# Mutating a nanobody against AF_1994, step by step

The target was AF_1994, an uncharacterized protein from Archaeoglobus fulgidus.

Target sequence: SVTVGHTTVYYTNVPDAKAEVLAGYLQEEFGFTSDTDILLSMSGNEYEVRIPSSYSSPSEVEESFKVYFALLASRVSEEVFFGSPVKLVLVTHQNDELFAVKNQYSFEKAGRVFVYFKGVDREQAFNLANYLESLVGENYDWDVIFEQSEGVYHVVPFVGINDASELTPEMENSYQSMATELEDVLGGDVVVHLVNFEGYEVAAFEG

Starting nanobody: QGQLVESGGGLVQPGGSLRLSCADAGSTFASYYMAWYRQAPGKERELVARITSGDSTNYADFVKGRFTISRDNAKSTLYLQMNSLKPEDTAMYYCARVRYSGSSFGYDYWGQGTRVTVSA

Predicted structure:
């Protein structure tokens, strides 16, 4: 096993150095203040990371946490395992499975703007991240999904509103401006889709 | 993580009022909720109030009716107006950026806190 702070990783069929990086990553991500035991294994070409929680049953896991956990899987894949397939499993303290996700995106960042991308070039994801950081500054937390389908770039920022009734004219104007500017930045047609933290779309803006 | 800066704490008599400020109201792109939390000595940190980017609010039962969360986007400032203060409101108060909920994990981004003391 390997320990960083309060995070201990027990591992099989994984190099010591990767287990240590994972321990450090999860300690920083979750800020555990109580000793927490993580199980790490590799089967085939997929890493499995089992993360304990105080939840007692699957129904206790909030929808927004599931959204977060899915994004985290992509970050762990890229930042710890160099893009390798990753399965994150949320478990009880008795190691009973509650919820599992696999990484679905590649990952780029600028400051604290995090871009989760699929079907687009890494350079474009980097350009998107830098553009967004230039709008909001280096200390702005922002998760954004970035995909291309049928010749259209889909930019999906997560927002802190519950539904469409909370949209303000200022938000509408800002996101419409963003959608228009992104067509130059990305070099094609753009739709910006606002999603809440439960993953439901609340608005869309065509560039 | 970067730092949020709270102010406005102090010593006040029971029944008094204080207005806490935080130098972050969120942005027009609305990527997080803002919240106030508190932690009394020897106790766990607890939610006081939360506000969405669309000004929907939520309050803990113990403070409902006495405190008001608000923000001024022009000044980039979050507020907690605290009225009818009681000795049990004595705590360190923190503003926070909040995304994704999850009772088992600390996902919030905190400031350094401002102290509120309510004593006769």
């Amino acid at each position: 096993s390997v320990t960083v702070g309060h995070t201990t990783v027990y591992y099989t069929n994984v190099p010591d150095a990767k287990a240590e990086v994972l321990a450090g990553y999860l300690q920083e991500e979750f800020g555990f203040t109580s000793d927490t035991d993580i199980l790490l294994s590799m089967s085939g070409n997929e890493y499995e990371v089992r993360i304990p929680s105080s939840y007692s049953s699957p129904s206790e896991v909030e929808e927004s946490f599931k959204v977060y956990f899915a994004l985290l899987a992509s970050r762990v894949s890229e930042e710890v395992f160099f893009g390798s397939p990753v399965k994150l499993v949320l478990v009880t303290h008795q190691n009973d499975e509650l919820f599992a996700v696999k990484n679905q995106y590649s990952f780029e960042k600028a400051g604290r703007v995090f871009v989760y991308f699929k079907g687009v070039d890494r350079e474009q994801a980097f350009n998107l991240a830098n553009y967004l950081e230039s709008l909001v500054g280096e200390n702005y937390d922002w998760d954004v999904i970035f995909e291309q389908s049928e010749g259209v770039y889909h930019v999906v920022p997560f927002v802190g509103i519950n539904d469409a009734s909370e949209l303000t004219p200022e938000m509408e104007n800002s996101y419409q401006s963003m959608a228009t500017e992104l067509e130059d930045v990305l070099g094609g047609d753009v739709v910006v889709h606002l999603v809440n933290f439960e993953g439901y779309e609340v608005a869309a803006f065509e560039g | 993580q970067g730092q949020l800066v709270e102010s406005g704490g102090g010593l006040v008599q029971p029944g008094g009022s204080l207005r806490l400020s935080c130098a972050d109201a969120g942005s027009t792109f609305a990527s997080y909720y803002m919240a106030w939390y508190r932690q009394a000595p020897g106790k766990e940190r607890e939610l006081v109030a939360r506000i969405t980017s669309g000004d929907s609010t939520n309050y803990a039962d113990f403070v409902k009716g006495r405190f008001t969360i608000s923000r001024d986007n022009a000044k980039s400032t979050l507020y907690l107006q605290m009225n009818s203060l009681k000795p049990e409101d004595t705590a360190m108060y923190y503003c926070a950026r909040v995304r994704y909920s999850g009772s088992s994990f600390g996902y919030d981004y905190w400031g350094q806190g401002t102290r509120v003391t309510v004593s006769a």

Residues are numbered sequentially along each chain, not by an antibody scheme. Every structure and every effect on binding was computed from a predicted complex, and none was measured.

The site spanned helices, strands and loops. At the start, the nanobody's first binding loop, CDR1, met target Tyr140 and a largely hydrophobic pocket formed by Leu135, Val136, Trp142, Ser174, Tyr175 and Met178. CDR2 reached target Gly160 and Glu166, while CDR3 lay across target Ser64, Tyr68, Asp143 and Phe197.

Each step mutated the template, meaning the best design so far, and was compared with it.

## Step 1: A30S, S101P and S104R

Binder Ala30 touched target Met171 and made backbone hydrogen bonds to Tyr140 and Gly160. In CDR3, the Ser101 backbone bonded to target Ser64, and Ser104 grazed target Ser54 and Tyr55.

The binder with these mutations was predicted to be a far weaker hit than the template and was dropped. It could not be placed reliably, so contacts offered no explanation.

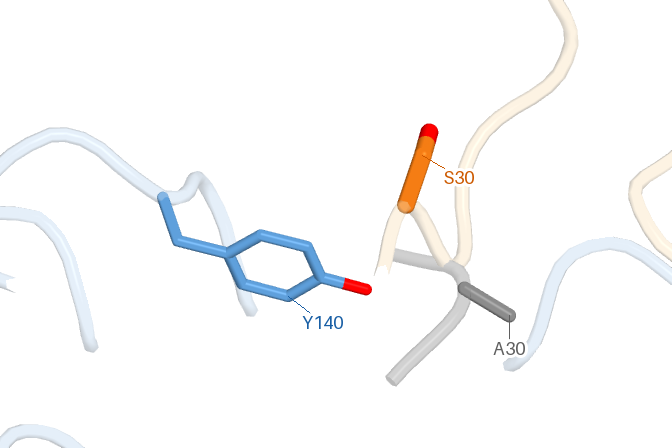
A30S near target Tyr140, with the old binder laid onto the new pose, the old side chain gray, the new one orange and target residues blue. These views use one predicted model apiece and draw its polar contacts as dashes; the description keeps to bonds found in a majority of the models.

## Step 2: T28M and Y33S

In CDR1, Thr28 brushed target Met171 and Ser174, while Tyr33 lay against target Gly160 and Phe197 and hydrogen-bonded to Asn162.

Predicted binding dropped sharply, and the template stood. No dependable pose emerged. Losing the tyrosine's ring and hydrogen bond was a plausible cause, though neither mutation was tested alone.

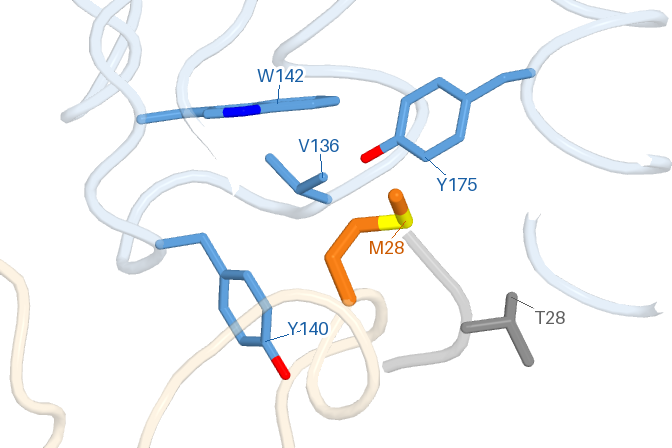
T28M near target Val136, Tyr140, Trp142 and Tyr175, with the old binder laid onto the new pose.

## Step 3: A30S and V98I

Binder Ala30, beside target Met171, gained a hydroxyl. Val98 in CDR3, which had no steady target contact, grew by one carbon.

The pair was expected to lower affinity, though with some doubt, and was not kept. Ser30 retained the backbone bonds but lost its packing against target Met171, and binder Ser27 lost a hydrogen bond to target Tyr140. CDR1 may have fitted less snugly.

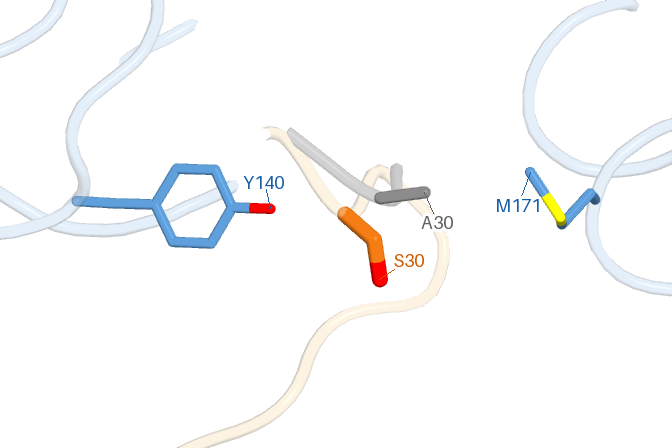
A30S with target Tyr140 and Met171.

## Step 4: F29W and A30S

Phe29, the CDR1 residue in the hydrophobic pocket, became tryptophan. Its neighbour Ala30, against target Met171, again became serine.

These mutations yielded a slightly tighter predicted binder, which became the template. Trp29 touched the same pocket residues and kept a backbone bond to target Tyr175. Ser30 held target Gly160 and Met171, although both it and Ser27 lost their bonds to target Tyr140. The larger ring may have compensated by filling the pocket more fully.

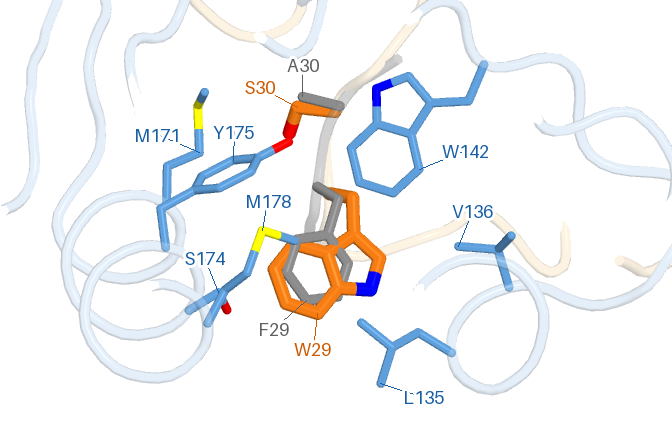
F29W and A30S with target Leu135, Val136, Trp142, Met171, Ser174, Tyr175 and Met178.

## Step 5: W29F, S101P and S104T

Binder Trp29 reverted to phenylalanine in the pocket. Ser101, backbone-bonded to target Ser64, became proline, and Ser104, then without a steady partner, became threonine.

This binder was a far weaker hit in the prediction and was discarded. Its placement was uncertain. As in step 1, proline might have restricted the CDR3 backbone unfavorably in this sequence.

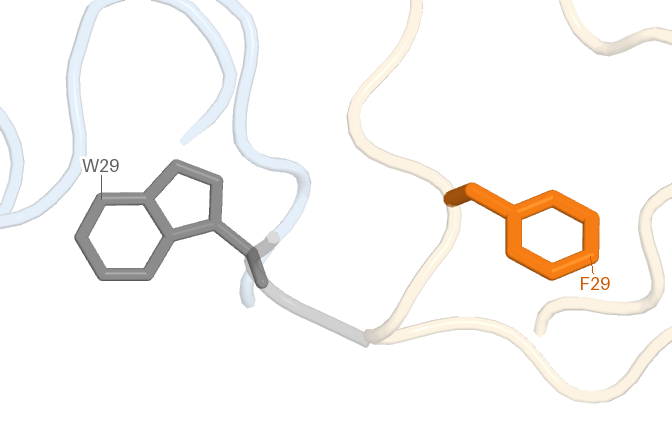
W29F, with the old binder laid onto the new pose and no target residue close enough to draw.

## Step 6: W29F and S30T

The same pocket reversion accompanied an extra methyl group on binder Ser30, which touched target Gly160 and Met171.

Modelled binding fell, so the template stayed. Phe29 still occupied the pocket, but its backbone bond moved from target Tyr175 to Tyr140, while Thr30 bonded to Tyr175 instead. In CDR2, Gly54 replaced Ser56 as a partner of target Glu166. With contacts both gained and lost, the cause was unclear.

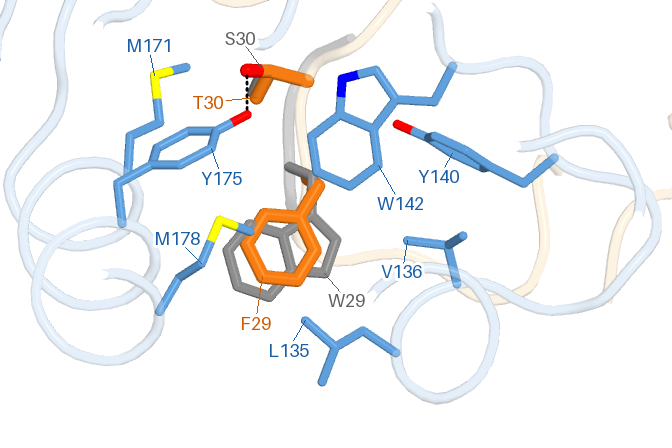
W29F and S30T with target Leu135, Val136, Tyr140, Trp142, Met171, Tyr175 and Met178.

## Step 7: W29F and Y32F

Binder Trp29 again became phenylalanine, and Tyr32 in CDR1, resting on target Tyr140, lost its hydroxyl.

These mutations probably lowered the predicted affinity and were set aside. Both new rings kept their predecessors' contacts, leaving the difference unexplained.

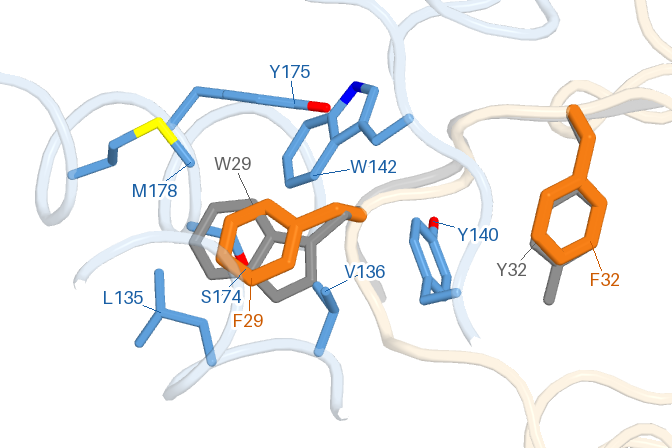
W29F and Y32F with target Leu135, Val136, Tyr140, Trp142, Ser174, Tyr175 and Met178.

## Step 8: W29F and S101P

The pocket reversion was paired only with proline at binder position 101, whose serine had bonded to target Ser64 through its backbone.

The result was a far looser predicted binder, and the template was retained. No reliable pose was found. Phe29 had sat in the pocket in several earlier designs, so the proline seemed the likelier cause in this background.

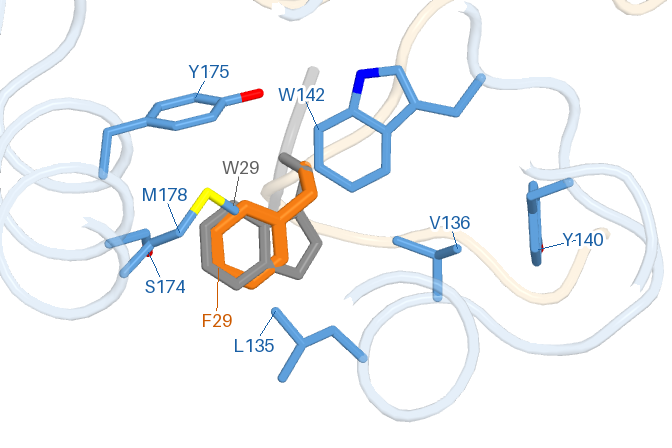
W29F with target Leu135, Val136, Tyr140, Trp142, Ser174, Tyr175 and Met178.

## Step 9: T28P, W29F, V98I and S101P

The previous pair returned with mutations at binder Thr28, which grazed target Glu170, and binder Val98, which grazed target Phe197.

The binder with all four was predicted to be a slightly stronger hit and became the template. Pro28 rested on target Glu170 and Ser174, and Phe29 kept the pocket contacts. Pro101 preserved the bond to target Ser64 and added packing against Phe197, which Ile98 only skimmed.

Compared with step 8, T28P and V98I together rescued the design, so proline at 101 was not inherently unsuitable. Pro28 may have stiffened CDR1 in a useful shape, but its contribution was not isolated.

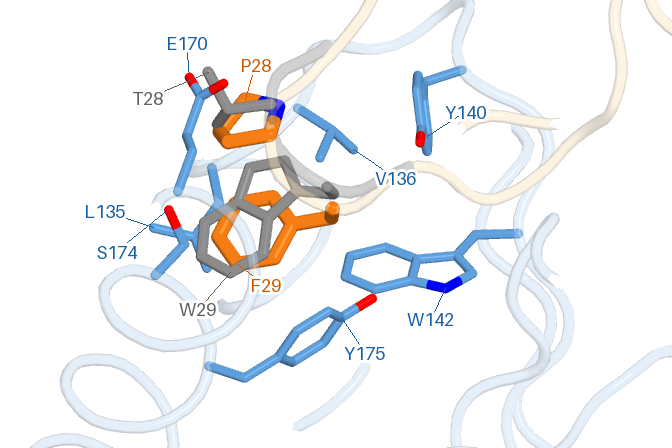
W29F and T28P with target Leu135, Val136, Tyr140, Trp142, Glu170, Ser174 and Tyr175.

## Step 10: I98V, P101A and Y107T

All three mutations lay in CDR3. Ile98 skimmed target Phe197, Pro101 contacted target Ser64 and Phe197, and Tyr107 lightly touched target Glu29, Tyr68, Phe114 and Asp141.

Computed binding slipped slightly, leaving the template unchanged. Ala101 kept the backbone bond but packed against target Glu62 instead of Phe197, while Val98 and Thr107 had no steady contacts. Losing the proline ring's nonpolar contact may have contributed.

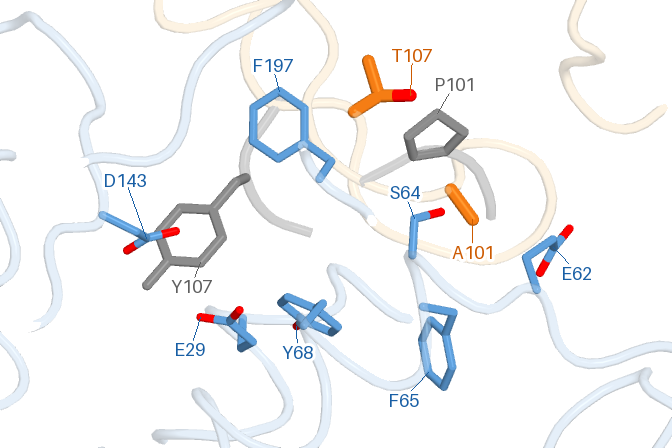
P101A and Y107T with target Glu29, Glu62, Ser64, Phe65, Tyr68, Asp143 and Phe197.

## Step 11: F29V and Y100S

Binder Phe29 occupied the pocket. Tyr100 in CDR3 nestled among target Ser64, Val67, Tyr68, Leu71, Phe158 and Phe197 and hydrogen-bonded to Asp143.

Shrinking both was expected to lower affinity greatly, and the variant was rejected. It had no trustworthy pose. Valine and serine presumably could not replace the surface buried by two aromatic rings, though their shares of the loss were unknown.

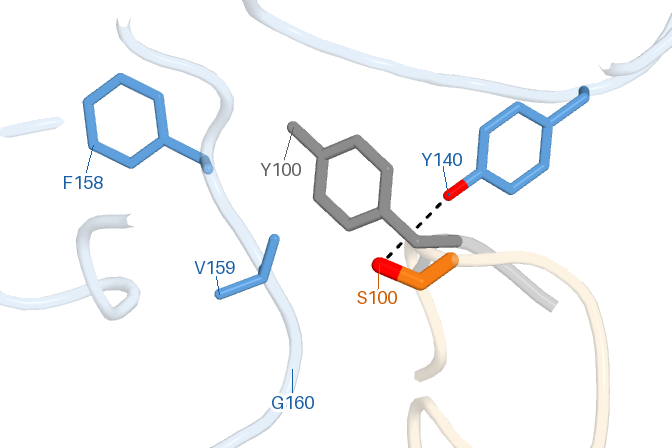
Y100S near target Tyr140, Phe158, Val159 and Gly160, with the old binder laid onto the new pose.

## Step 12: P28R and F105N

Binder Pro28 rested on target Glu170 and Ser174. In this template, Phe105 of CDR3 only brushed target Phe30.

The mutations yielded a much looser modelled binder and were not carried forward. Without a settled pose, the reason remained open. Arginine may have freed CDR1, or polar asparagine may have suited the target's aromatic patch poorly, since Phe105 had originally met target Phe30, Phe32 and Phe65.

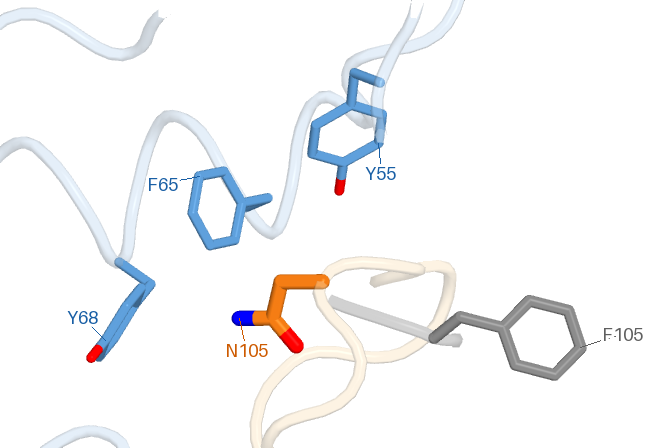
F105N near target Tyr55, Phe65 and Tyr68, with the old binder laid onto the new pose.

## Step 13: S27D and Y107T

Ser27 in CDR1 lay against target Tyr140, while binder Tyr107 made only glancing contacts, including target Tyr68 and Asp141.

This binder was predicted to be a stronger hit and became the template. Asp27 hydrogen-bonded to target Tyr140, and Thr107 had no steady partner. Binder Pro28 traded its earlier contacts for Tyr140, while Phe29 gained a backbone bond to that tyrosine and lost touch with target Met178. Binder Tyr32 also bonded to the backbone of target Asp141.

Aspartate, a good hydrogen-bond acceptor, may have gathered CDR1 around Tyr140, although a benefit from Y107T could not be excluded.

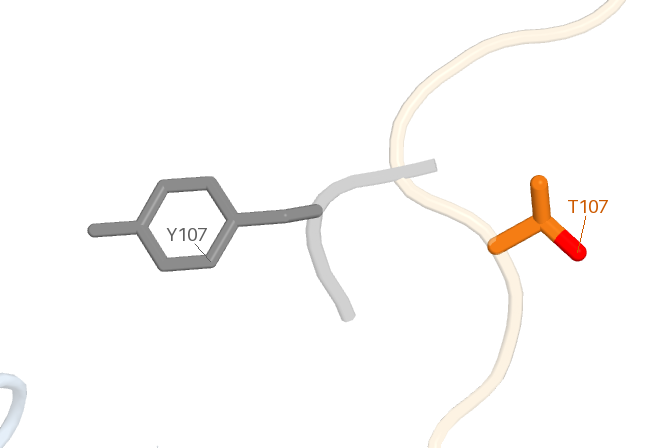
Y107T, with the old binder laid onto the new pose and no target residue close enough to draw.

## Step 14: G102A

Gly102 in CDR3, in faint contact with target Tyr55, Glu62 and Ser64, gained a methyl group.

Predicted binding rose slightly, and the mutation joined the template. Ala102 packed against target Phe65, binder Ser103 gained hydrogen bonds to target Glu62, and binder Tyr100 added packing against target Asp143. The methyl probably supplied a small hydrophobic contact while limiting the loop's flexibility.

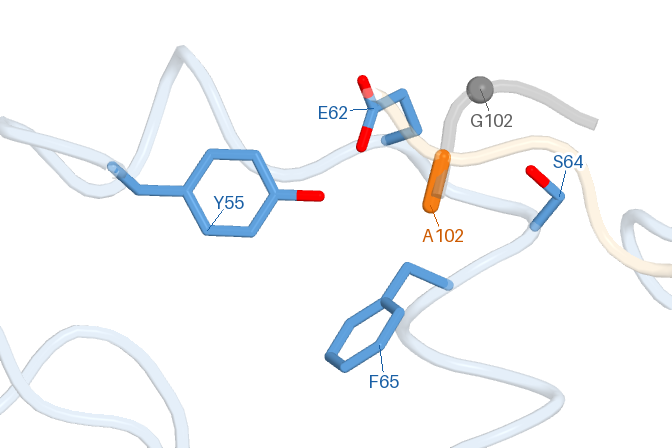
G102A with target Tyr55, Glu62, Ser64 and Phe65.

## Step 15: F29I

Binder Phe29 touched target Leu135, Val136, Tyr140, Trp142, Ser174 and Tyr175, with backbone bonds to both tyrosines.

F29I was expected to lower affinity severely, so phenylalanine stayed. The mutant could not be positioned with confidence. This single mutation suggested that hydrophobicity was not enough: the pocket accepted flat aromatic rings, whereas branched isoleucine fared poorly, as had the valine-containing design.

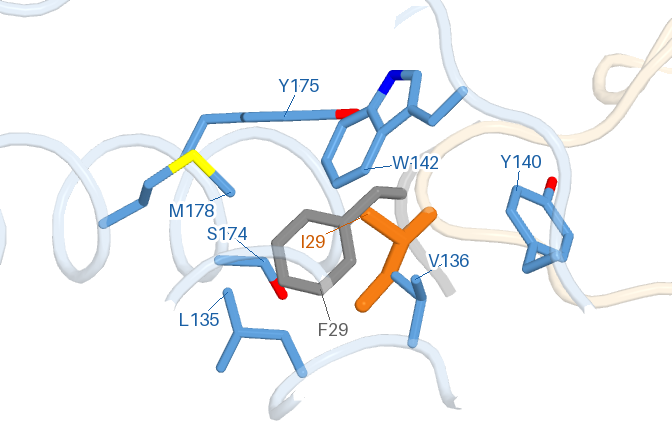
F29I with target Leu135, Val136, Tyr140, Trp142, Ser174, Tyr175 and Met178.

## Step 16: I98V and S104T

In CDR3, Ile98 skimmed target Phe197, while Ser104 by now hydrogen-bonded to target Ser54 and leaned on Tyr55.

The pair yielded a binder predicted to be about equivalent to the template, which was retained. Val98 still skimmed target Phe197. Thr104 kept its contact with target Tyr55 but lost the bonds to Ser54, and binder Phe105 lost its packing against Tyr55. Those contacts apparently mattered little or were offset.

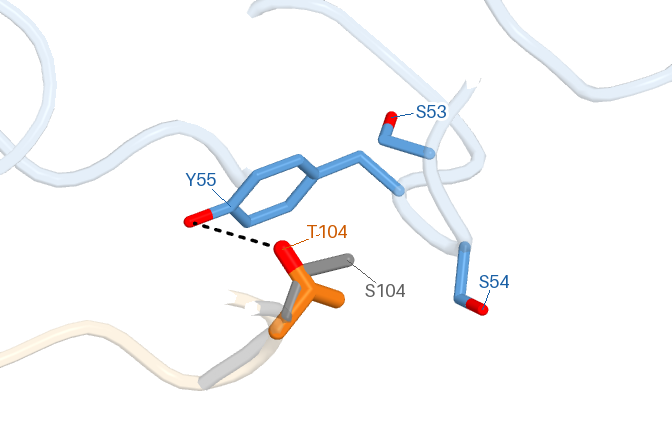
S104T with target Ser53, Ser54 and Tyr55.

## The resulting design

The best design came from step 14 and carried S27D, T28P, A30S, V98I, S101P, G102A and Y107T. It was predicted to bind far better than the starting nanobody, with a confidently modelled interface.

Final sequence: QGQLVESGGGLVQPGGSLRLSCADAGDPFSSYYMAWYRQAPGKERELVARITSGDSTNYADFVKGRFTISRDNAKSTLYLQMNSLKPEDTAMYYCARIRYPASSFGTDYWGQGTRVTVSA

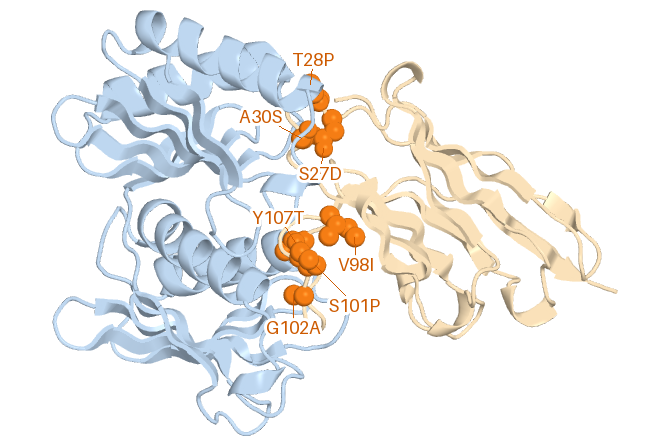
The whole final complex, with the target pale blue, the binder pale orange and side chains that differ from the start as orange spheres.

## What the target wanted from a binder

In CDR1, the predictions favored phenylalanine or tryptophan at position 29, in the pocket beside target Trp142 and Tyr175. Around it, the preferred combination placed Asp27, Pro28, Ser30, Ser31 and Tyr32 in contact with target Tyr140. Binder Tyr33 met target Asn162 and Phe197, while small hydroxyl side chains in CDR2, never varied, bonded to target Glu166.

In CDR3, the favored design paired Arg99 and Tyr100 with target Asp143 through a salt bridge and a hydrogen bond. Tyr100, Pro101, Ala102 and Phe105 covered nonpolar target surface, including Phe65 and Phe197. Binder positions 98, 104 and 107 appeared more tolerant.

The predictions argued against branched aliphatic residues at binder position 29 and, on the weaker evidence of paired mutations, against small polar replacements for Tyr33, Tyr100 or Phe105. They favored Pro101 only in designs that also carried Pro28.